Client: How does an antibody grip a site where greasy helix surfaces lie beside loops full of charged and polar side chains? The target is a bacterial DUF1841 family protein.

Target sequence: MSDSKKRNPQKPYKGVSSALVEGEHSPALQAVLLEAVDNQIAHLNPPEVKATFDRLRSEGFSEEDARRLIGAILVSEVFDILKNDEPYNEARYVAALNRLPKMPWD

Starting antibody Fv: VH: QVQLVQSGAEVKKPGASVKVSCKASGYTFTDYAINWVRQATGQGLEWMGGMYIALIIIGYAQKFQGRVTMTTNTAISTAYMELSSLRSEDTAVYYCVRGLRPSDFFKGGDLGDPWGQGTLVTVSS VL: QSVLTQPPSASGTPGQRVTISCSGSSSNIGRFGVSWYQQLPGTAPKLLIYSNNKRPSGVPDRFSGSKSGTSASLAIGGLQSEDEADYYCAAGNDDLSNAYVFGGGTRLTVL

Backbone model:
């Protein structure tokens, strides 16, 4: 467990990323991200998002908990885009979705 | 070579809706955000919202919340902005703008470049 | 009504240096990068300066930007007649419901 460097410190840029990094409870930001999960499910983009949602539901997670688990993976991907200034990495996102409910930091 | 080409001018009556298209070329459409900005005749610029396309993450300006919808068709590299319940004060030139970098959308970075050529929407009764 | 404040007009003669100011607050310019746009009559804005002081390819180095605290400045050296245009500053803003803010624009006249 190399957690000393993975929790990028308390110095995020303001705006969307600052609320994301430290678990800030901005209702507007949380709504934007959960809506994005809903959009991905509805558009099958990537199709693994709906597949993961359906799998988590069949494993006993509530709809809300399944959305929140997927949302956490989305947050992780947005943080990587921010950190590396690079485009979305679909393979990384899908790999993390497939491991749910196990989180990337577990 | 990077280019955004928008749909043609529209004339609308109050209460109608308008949908403006923005076709991108010369780059990987889904790697970047698209922002929408409007400019009333002889007036300043106003941000309406933006989307990080690949993840379908959308932020709408509060002024337009409930009246604006931003969508894409990634198969043809095209973004859309639809504004409903039009009023005379919605008369403006509407622009799409490509974000400069993938991270800009998330960190409040630079708005972007290039801009589309603009689409004049006239709302008159 | 613009969030960022610019003078409504500026002028200079060919060869001179002109500066255009942009005043904001800690929620925008104080926290985020500033960009500057040139808008020729009847055309879309064109990016001149991004991230406070960087020029995209093709923009001459006589255009320069700077930022101090909650204010920014665009400088145009070696003024030319084709520089006659409207100039807008823009910045990110610490509010998801209004993520980008603009100045009201400055009409530059080349005398």
């Amino acid at each position: 467990m190399s957690d000393s460097k993975k929790r990028n410190p308390q110095k995020p840029y303001k705006g969307v990323s600052s609320a994301l990094v430290e678990g800030e409870h901005s209702p507007a930001l949380q709504a934007v991200l959960l809506e994005a999960v809903d959009n991905q499910i509805a558009h099958l983009n990537p199709p693994e998002v709906k597949a993961t949602f359906d799998r988590l539901r069949s494993e006993g997670f509530s709809e809300e908990d399944a959305r929140r688990l997927i949302g956490a993976i989305l947050v992780s991907e947005v943080f990587d885009i921010l950190k590396n200034d690079e485009p979305y990495n679909e393979a990384r996102y899908v790999a993390a979705l497939n491991r749910l409910p196990k989180m990337p930091w577990d | 070579q990077v280019q955004l080409v928008q749909s043609g001018a529209e004339v609308k009556k109050p209460g109608a809706s308008v949908k403006v298209s923005c076709k991108a070329s010369g780059y990987t459409f889904t790697d970047y955000a698209i922002n929408w900005v409007r400019q009333a005749t002889g007036q300043g610029l106003e941000w309406m919202g933006g989307m990080y396309i690949a993840l379908i993450i959308i932020g709408y300006a509060q002024k337009f919340q409930g009246r604006v919808t931003m969508t894409t068709n990634t198969a043809i590299s095209t973004a859309y902005m639809e504004l409903s319940s039009l009023r005379s004060e919605d008369t403006a030139v509407y622009y799409c703008v490509r974000g400069l970098r993938p991270s800009d959308f998330f960190k409040g970075g630079d708005l972007g470049d290039p801009w589309g050529q603009g689409t004049l929407v006239t709302v008159s009764s | 009504q613009s969030v960022l404040t610019q003078p409504p007009s500026a002028s200079g003669t060919p060869g001179q240096r002109v500066t255009i100011s942009c005043s904001g607050s800690s929620s925008n310019i104080g926290r985020f990068g500033v960009s500057w746009y040139q808008q020729l009559p009847g055309t879309a804005p064109k990016l001149l300066i991004y991230s406070n002081n960087k020029r995209p390819s093709g923009v001459p180095d006589r255009f320069s930007g700077s930022k101090s605290g909650t204010s920014a400045s665009l400088a145009i050296g070696g003024l030319q007649s084709e520089d006659e245009a409207d100039y807008y500053c823009a910045a990110g803003n610490d509010d998801l419901s209004n993520a980008y803010v603009f100045g009201g624009g400055t009409r530059l006249t080349v005398l």

Consultant: It has to cover the nonpolar surface while giving any buried polar groups a partner in place of water. All structures here are predicted, and each outcome reflects a model's judgement of the interface rather than a measurement. Antibody residues carry H: or L: for the heavy or light chain and are numbered sequentially along each. Target residues have no prefix.

Client: What does L:R31Y do? That arginine in CDR-L1 has no steady contact with the target.

Consultant: The modelled interaction gets stronger. The tyrosine rests against K14 and S18. A ring can lie along a lysine's hydrocarbon stem, which probably suits this spot better than another positive charge. The mutation is kept.

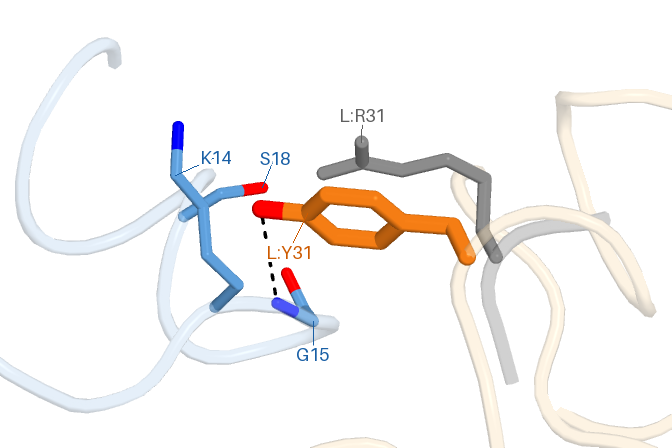
L:R31Y beside K14, G15 and S18, with the old side chain gray, the new one orange and target residues blue. In every panel, a dashed line is a polar contact in that particular model; only those that persist from model to model count as bonds in the text.

Client: Building on that, what about H:K107L in CDR-H3, where the lysine lies against L82?

Consultant: Computed binding goes up again. The antibody shifts, and the leucine meets Y13 and L29 while its backbone hydrogen-bonds to that of Y13. Nearby, H:F105 reaches L82, H:F106 reaches V32 and H:I57 reaches L33, though a few other contacts go. An uncharged side chain likely settles more easily among these nonpolar residues. The best design so far now has both mutations.

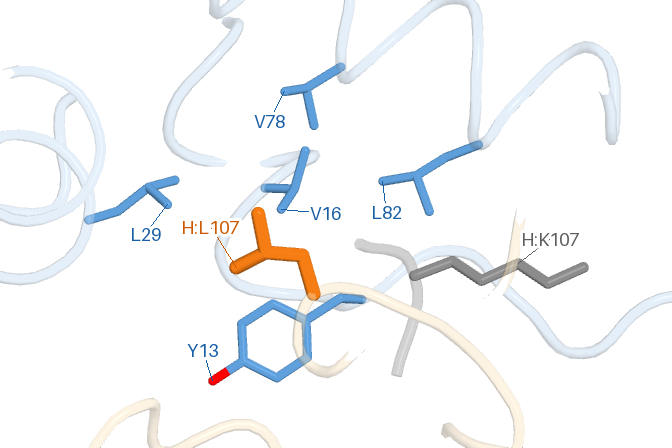
H:K107L with Y13, V16, L29, V78 and L82, the earlier antibody overlaid on the new pose.

Client: In CDR-H2, H:L55 touches L74 and Y88, and its backbone hydrogen-bonds to Q40. How does H:L55S fare?

Consultant: It is predicted to weaken binding sharply, and the model finds no reliable placement for the antibody. Serine could still offer the backbone bond, so the likely loss is leucine's nonpolar bulk. The leucine stays.

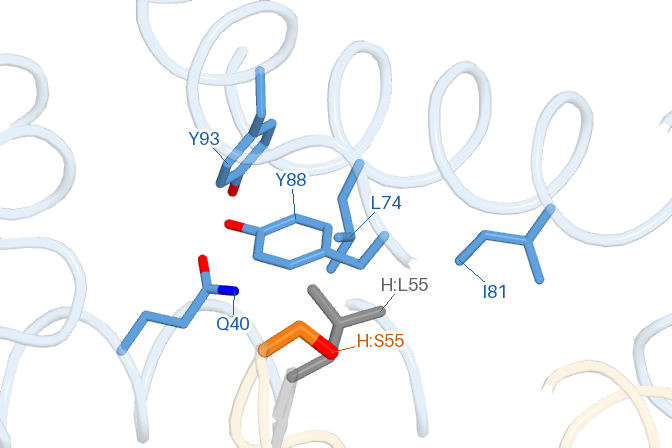
H:L55S near Q40, L74, I81, Y88 and Y93.

Client: And H:R101A? This CDR-H3 arginine only grazes P9 and D85.

Consultant: Computed binding goes down against the best design so far. Alanine just brushes R7 and D85. H:D104 gains a salt bridge to R7, but the contacts with L33 and V32 go, as does that of H:F105 with L82. The arginine may help position the loop, and it is retained.

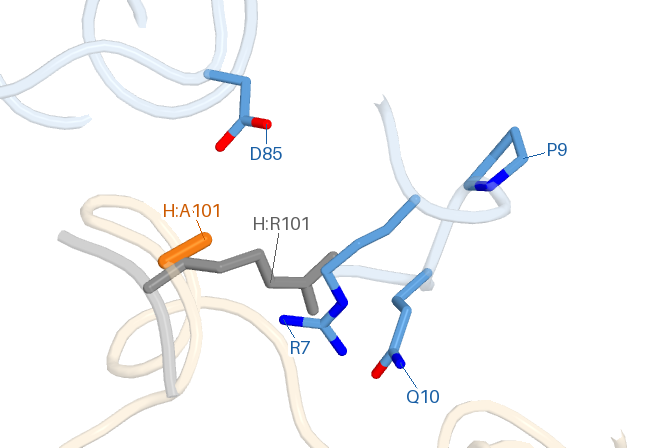
H:R101A with R7, P9, Q10 and D85.

Client: H:I57 in CDR-H2 sits against L33 and A36. What happens with H:I57T?

Consultant: That mutant is much less likely to bind, by the model, and has no dependable pose. Threonine keeps the branched shape but is shorter and carries a hydroxyl, so it presumably covers this nonpolar stretch of helix poorly. It is dropped.

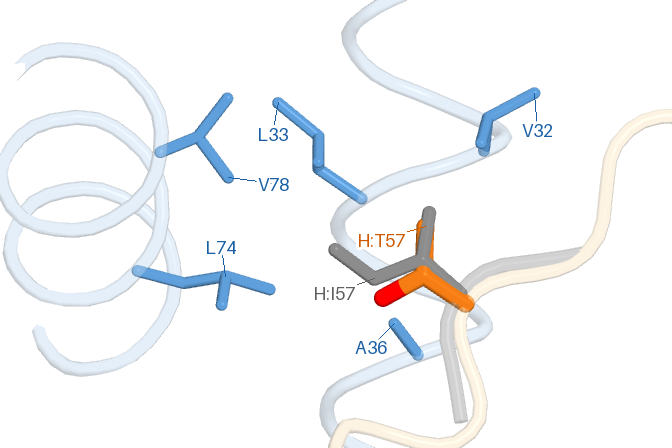
H:I57T among V32, L33, A36, L74 and V78, with the mutant overlaid on the earlier pose.

Client: L:Y31 now lies against K11 and K14 and hydrogen-bonds to the P12 backbone. What would L:Y31D do between those lysines?

Consultant: The modelled interaction gets weaker. Aspartate does form a salt bridge with K14, but the ring's contacts disappear, along with the backbone bond between H:L107 and Y13. Tyrosine outperforms both a positive and a negative residue here, suggesting that shape and reach count for more than charge. It remains.

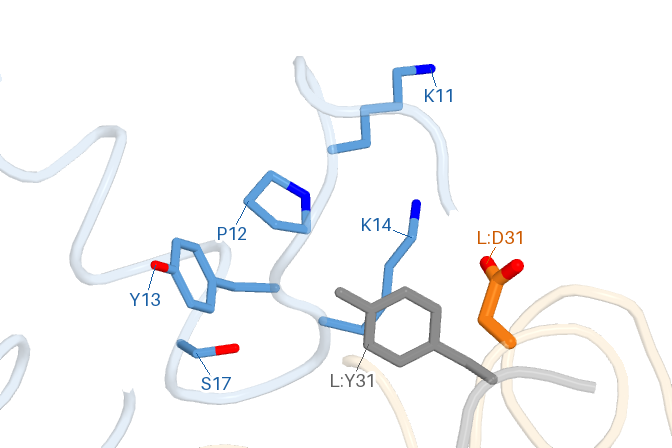
L:Y31D with K11, P12, Y13, K14 and S17.

Client: What about L:N93F in CDR-L3? The asparagine's backbone hydrogen-bonds to Y13.

Consultant: Computed binding falls a long way. The pose moves, the bond is lost and the phenylalanine hardly reaches Y13. The bulky ring may distort the loop without finding a surface to cover, so asparagine stays.

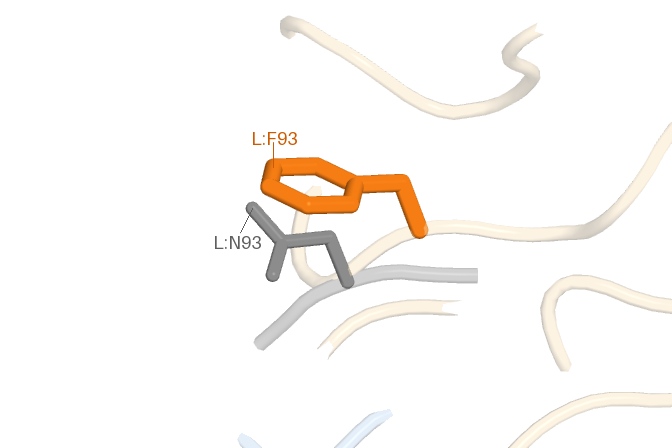
L:N93F, with no target residue near enough to be drawn.

Client: H:A54 in CDR-H2 touches Y88. Does H:A54S, which adds just a hydroxyl, make a difference?

Consultant: Yes, it is predicted to weaken binding greatly. Serine still touches Y88, but the antibody shifts, giving up contacts with L33 and V32 while gaining others with L74 and V78. The local contacts don't explain so large an effect, though an unpartnered hydroxyl may be costly. Alanine is kept.

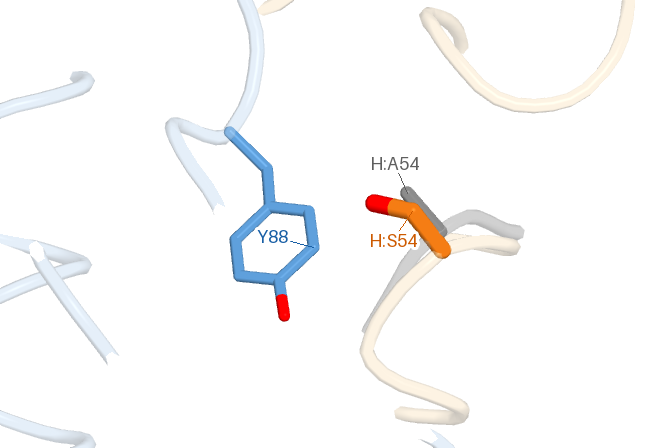
H:A54S next to Y88.

Client: How about H:I58H together with H:G109D? The CDR-H2 isoleucine skims V32 and N39, and the CDR-H3 glycine's backbone hydrogen-bonds to Q10.

Consultant: The modelled interaction gets far weaker. Histidine gains a hydrogen bond to N39, but the aspartate finds no steady partner, the Q10 bond goes and the pose shifts. The loop may need glycine's flexibility, although either mutation could be responsible. Neither is adopted.

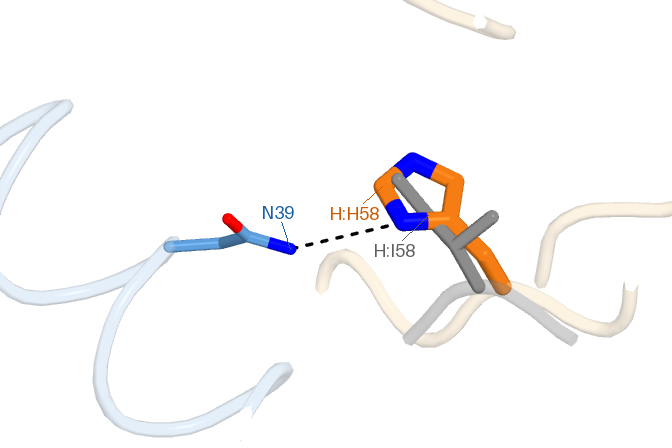
H:I58H, one of the paired mutations, beside N39.

Client: Take H:I57V with L:L96K. The isoleucine contacts L33 and A36, and the CDR-L3 leucine contacts Y13, A28 and L29.

Consultant: By the model, this mutant is far less likely to bind, and no convincing pose emerges. Valine shortens one nonpolar contact, while lysine brings a charge into another. Both are plausible costs, but they can't be separated, and both original residues stay.

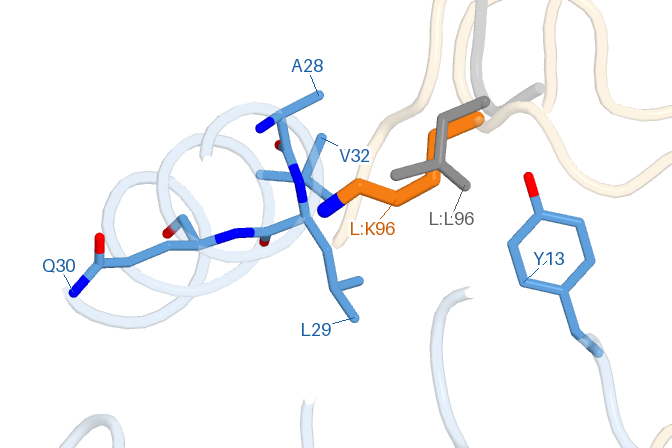
L:L96K near Y13, A28, L29, Q30 and V32, with the double mutant overlaid on the earlier pose.

Client: Suppose H:L107K restores the lysine, alongside H:G108Q. The leucine contacts Y13 and L29 and shares a backbone bond with Y13, while the glycine only brushes Q10, Y13 and L82.

Consultant: Computed binding goes down. The pose shifts, and the lysine returns to L82, leaving Y13 and L29. Glutamine adds a hydrogen bond to the V16 backbone. The result fits the earlier preference for leucine, though the glutamine's own effect is unknown. The best design so far is unchanged.

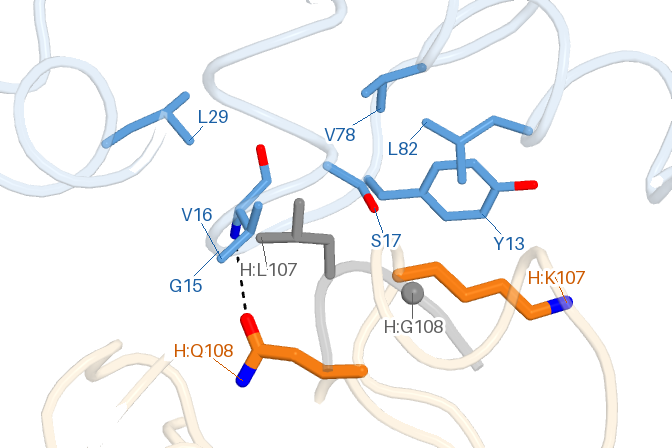
H:L107K and H:G108Q with Y13, G15, V16, S17, L29, V78 and L82.

Client: L:G33 in CDR-L1 hydrogen-bonds to Q10 through its backbone. What does L:G33D bring?

Consultant: It is predicted to weaken binding. A salt bridge to K11 replaces the Q10 bond, and the antibody moves, with H:S103, H:F105 and H:F106 losing contacts with I81, L82 and V32. An exposed ion pair probably can't repay that disturbance, so glycine stays.

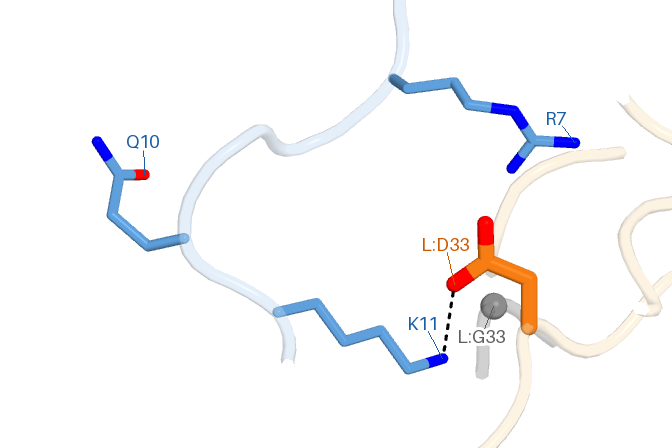
L:G33D with R7, Q10 and K11.

Client: What of two conservative mutations, H:Y52F and H:R101K? The CDR-H2 tyrosine touches I81 and Y88 and hydrogen-bonds to the Y88 backbone. The arginine makes only glancing contact with P9 and D85.

Consultant: Together they make the modelled interaction much weaker. Phenylalanine keeps only I81, while lysine forms a salt bridge with D85. H:F106 gains nonpolar neighbours, but H:P102 leaves P87 and H:S103 leaves I81. The fit around I81 to Y88 may loosen, though neither mutation can be singled out. Both are set aside.

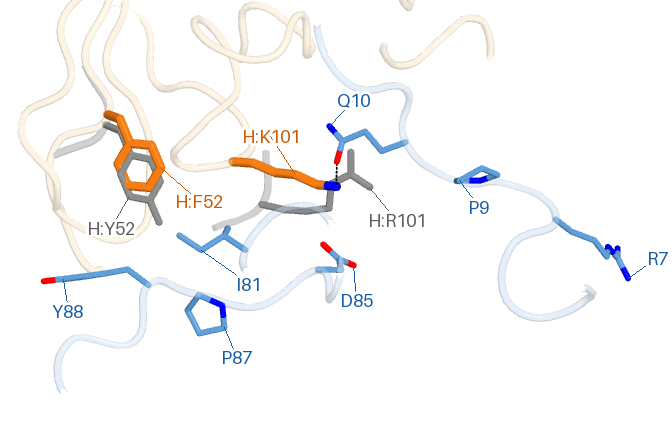
H:Y52F and H:R101K with R7, P9, Q10, I81, D85, P87 and Y88.

Client: Back at H:L55, with its L74 and Y88 contacts and backbone bond to Q40, how does the longer side chain of H:L55E compare?

Consultant: Computed binding drops steeply from the best design so far, and the antibody can't be placed with confidence. Glutamate has more reach than serine, but burying its charge would be expensive. Both results suggest a need for nonpolar bulk, and leucine remains.

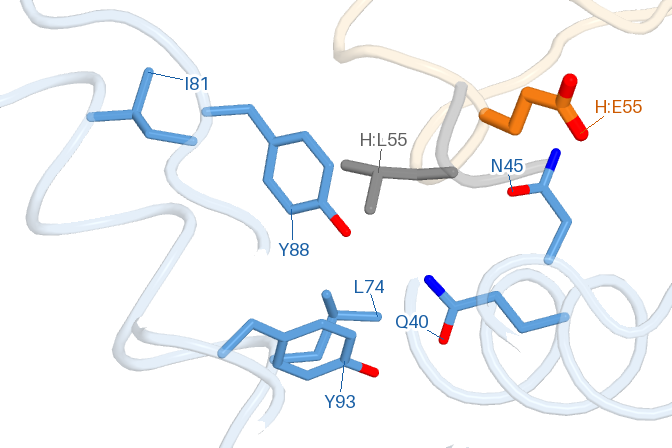
H:L55E near Q40, N45, L74, I81, Y88 and Y93.

Client: And L:D94S in CDR-L3? The aspartate lies against K14 and forms a salt bridge with it.

Consultant: The model makes that mutant much less likely to bind and gives it no trustworthy pose. Serine can't supply the negative charge, which may help hold the target's lysine-rich loop against the light chain. Aspartate is retained.

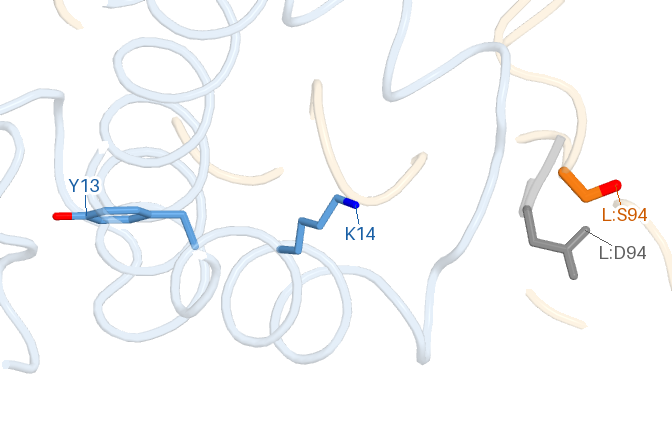
L:D94S beside Y13 and K14.

Client: What about H:Y52H with L:D95N? The tyrosine contacts I81 and Y88 and bonds to the Y88 backbone, while the CDR-L3 aspartate scarcely touches Y13.

Consultant: The pair is predicted to strengthen binding, and both are kept. The new residues themselves do little: histidine skims I81 and Y88, and asparagine skims Y13. H:I57 loses L33, but L:D94 gains contact with Y13 and a hydrogen bond to the K14 backbone. Removing the adjacent charge may let L:D94 settle, though neither mutation is tested alone. The tyrosine's bond to Y88 appears dispensable in this combination.

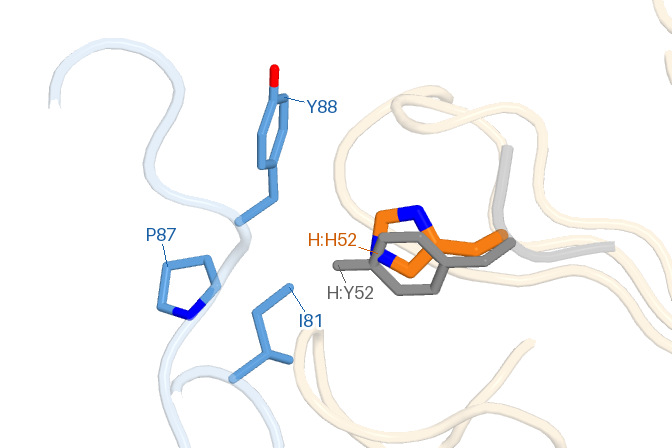
H:Y52H, one of the paired mutations, with I81, P87 and Y88.

Client: Which design comes out best overall?

Consultant: The one carrying L:R31Y, H:K107L, H:Y52H and L:D95N. Its computed binding is far stronger than the starting antibody's, and its interface is predicted with confidence.

Final sequence: VH: QVQLVQSGAEVKKPGASVKVSCKASGYTFTDYAINWVRQATGQGLEWMGGMHIALIIIGYAQKFQGRVTMTTNTAISTAYMELSSLRSEDTAVYYCVRGLRPSDFFLGGDLGDPWGQGTLVTVSS VL: QSVLTQPPSASGTPGQRVTISCSGSSSNIGYFGVSWYQQLPGTAPKLLIYSNNKRPSGVPDRFSGSKSGTSASLAIGGLQSEDEADYYCAAGNDNLSNAYVFGGGTRLTVL

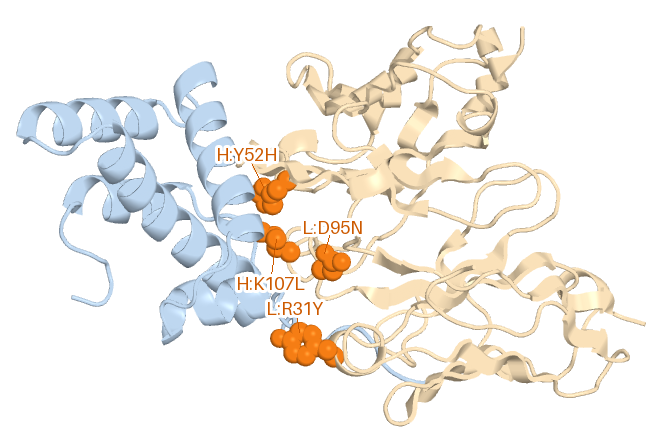
The whole final complex, with the target pale blue, the antibody pale orange and side chains that differ from the start as orange spheres.

Client: So what does this target want from a binder?

Consultant: The predictions favor nonpolar side chains on its helices: leucine at H:55 against L74 and Y88, isoleucine at H:57 against A36, and leucine at H:107 among V16, L29 and V78, with alanine at H:54 beside Y88. H:F105, H:F106 and L:L96 extend that cover, though none is tested alone.

Along the target's N-terminal loop, they favor tyrosine at L:31 against K11 and K14, aspartate at L:94 by K14, and the backbone bond from H:L107 to Y13. Arginine is preferred at H:101, where it ends up paired with D85, while H:D104 and H:D110 pair with R7.

They disfavor polar or charged replacements on the nonpolar patch, a bulky ring at L:93 and an aspartate in place of glycine at L:33. Above all, they argue against adding a salt bridge or hydrogen bond at the expense of the surrounding fit.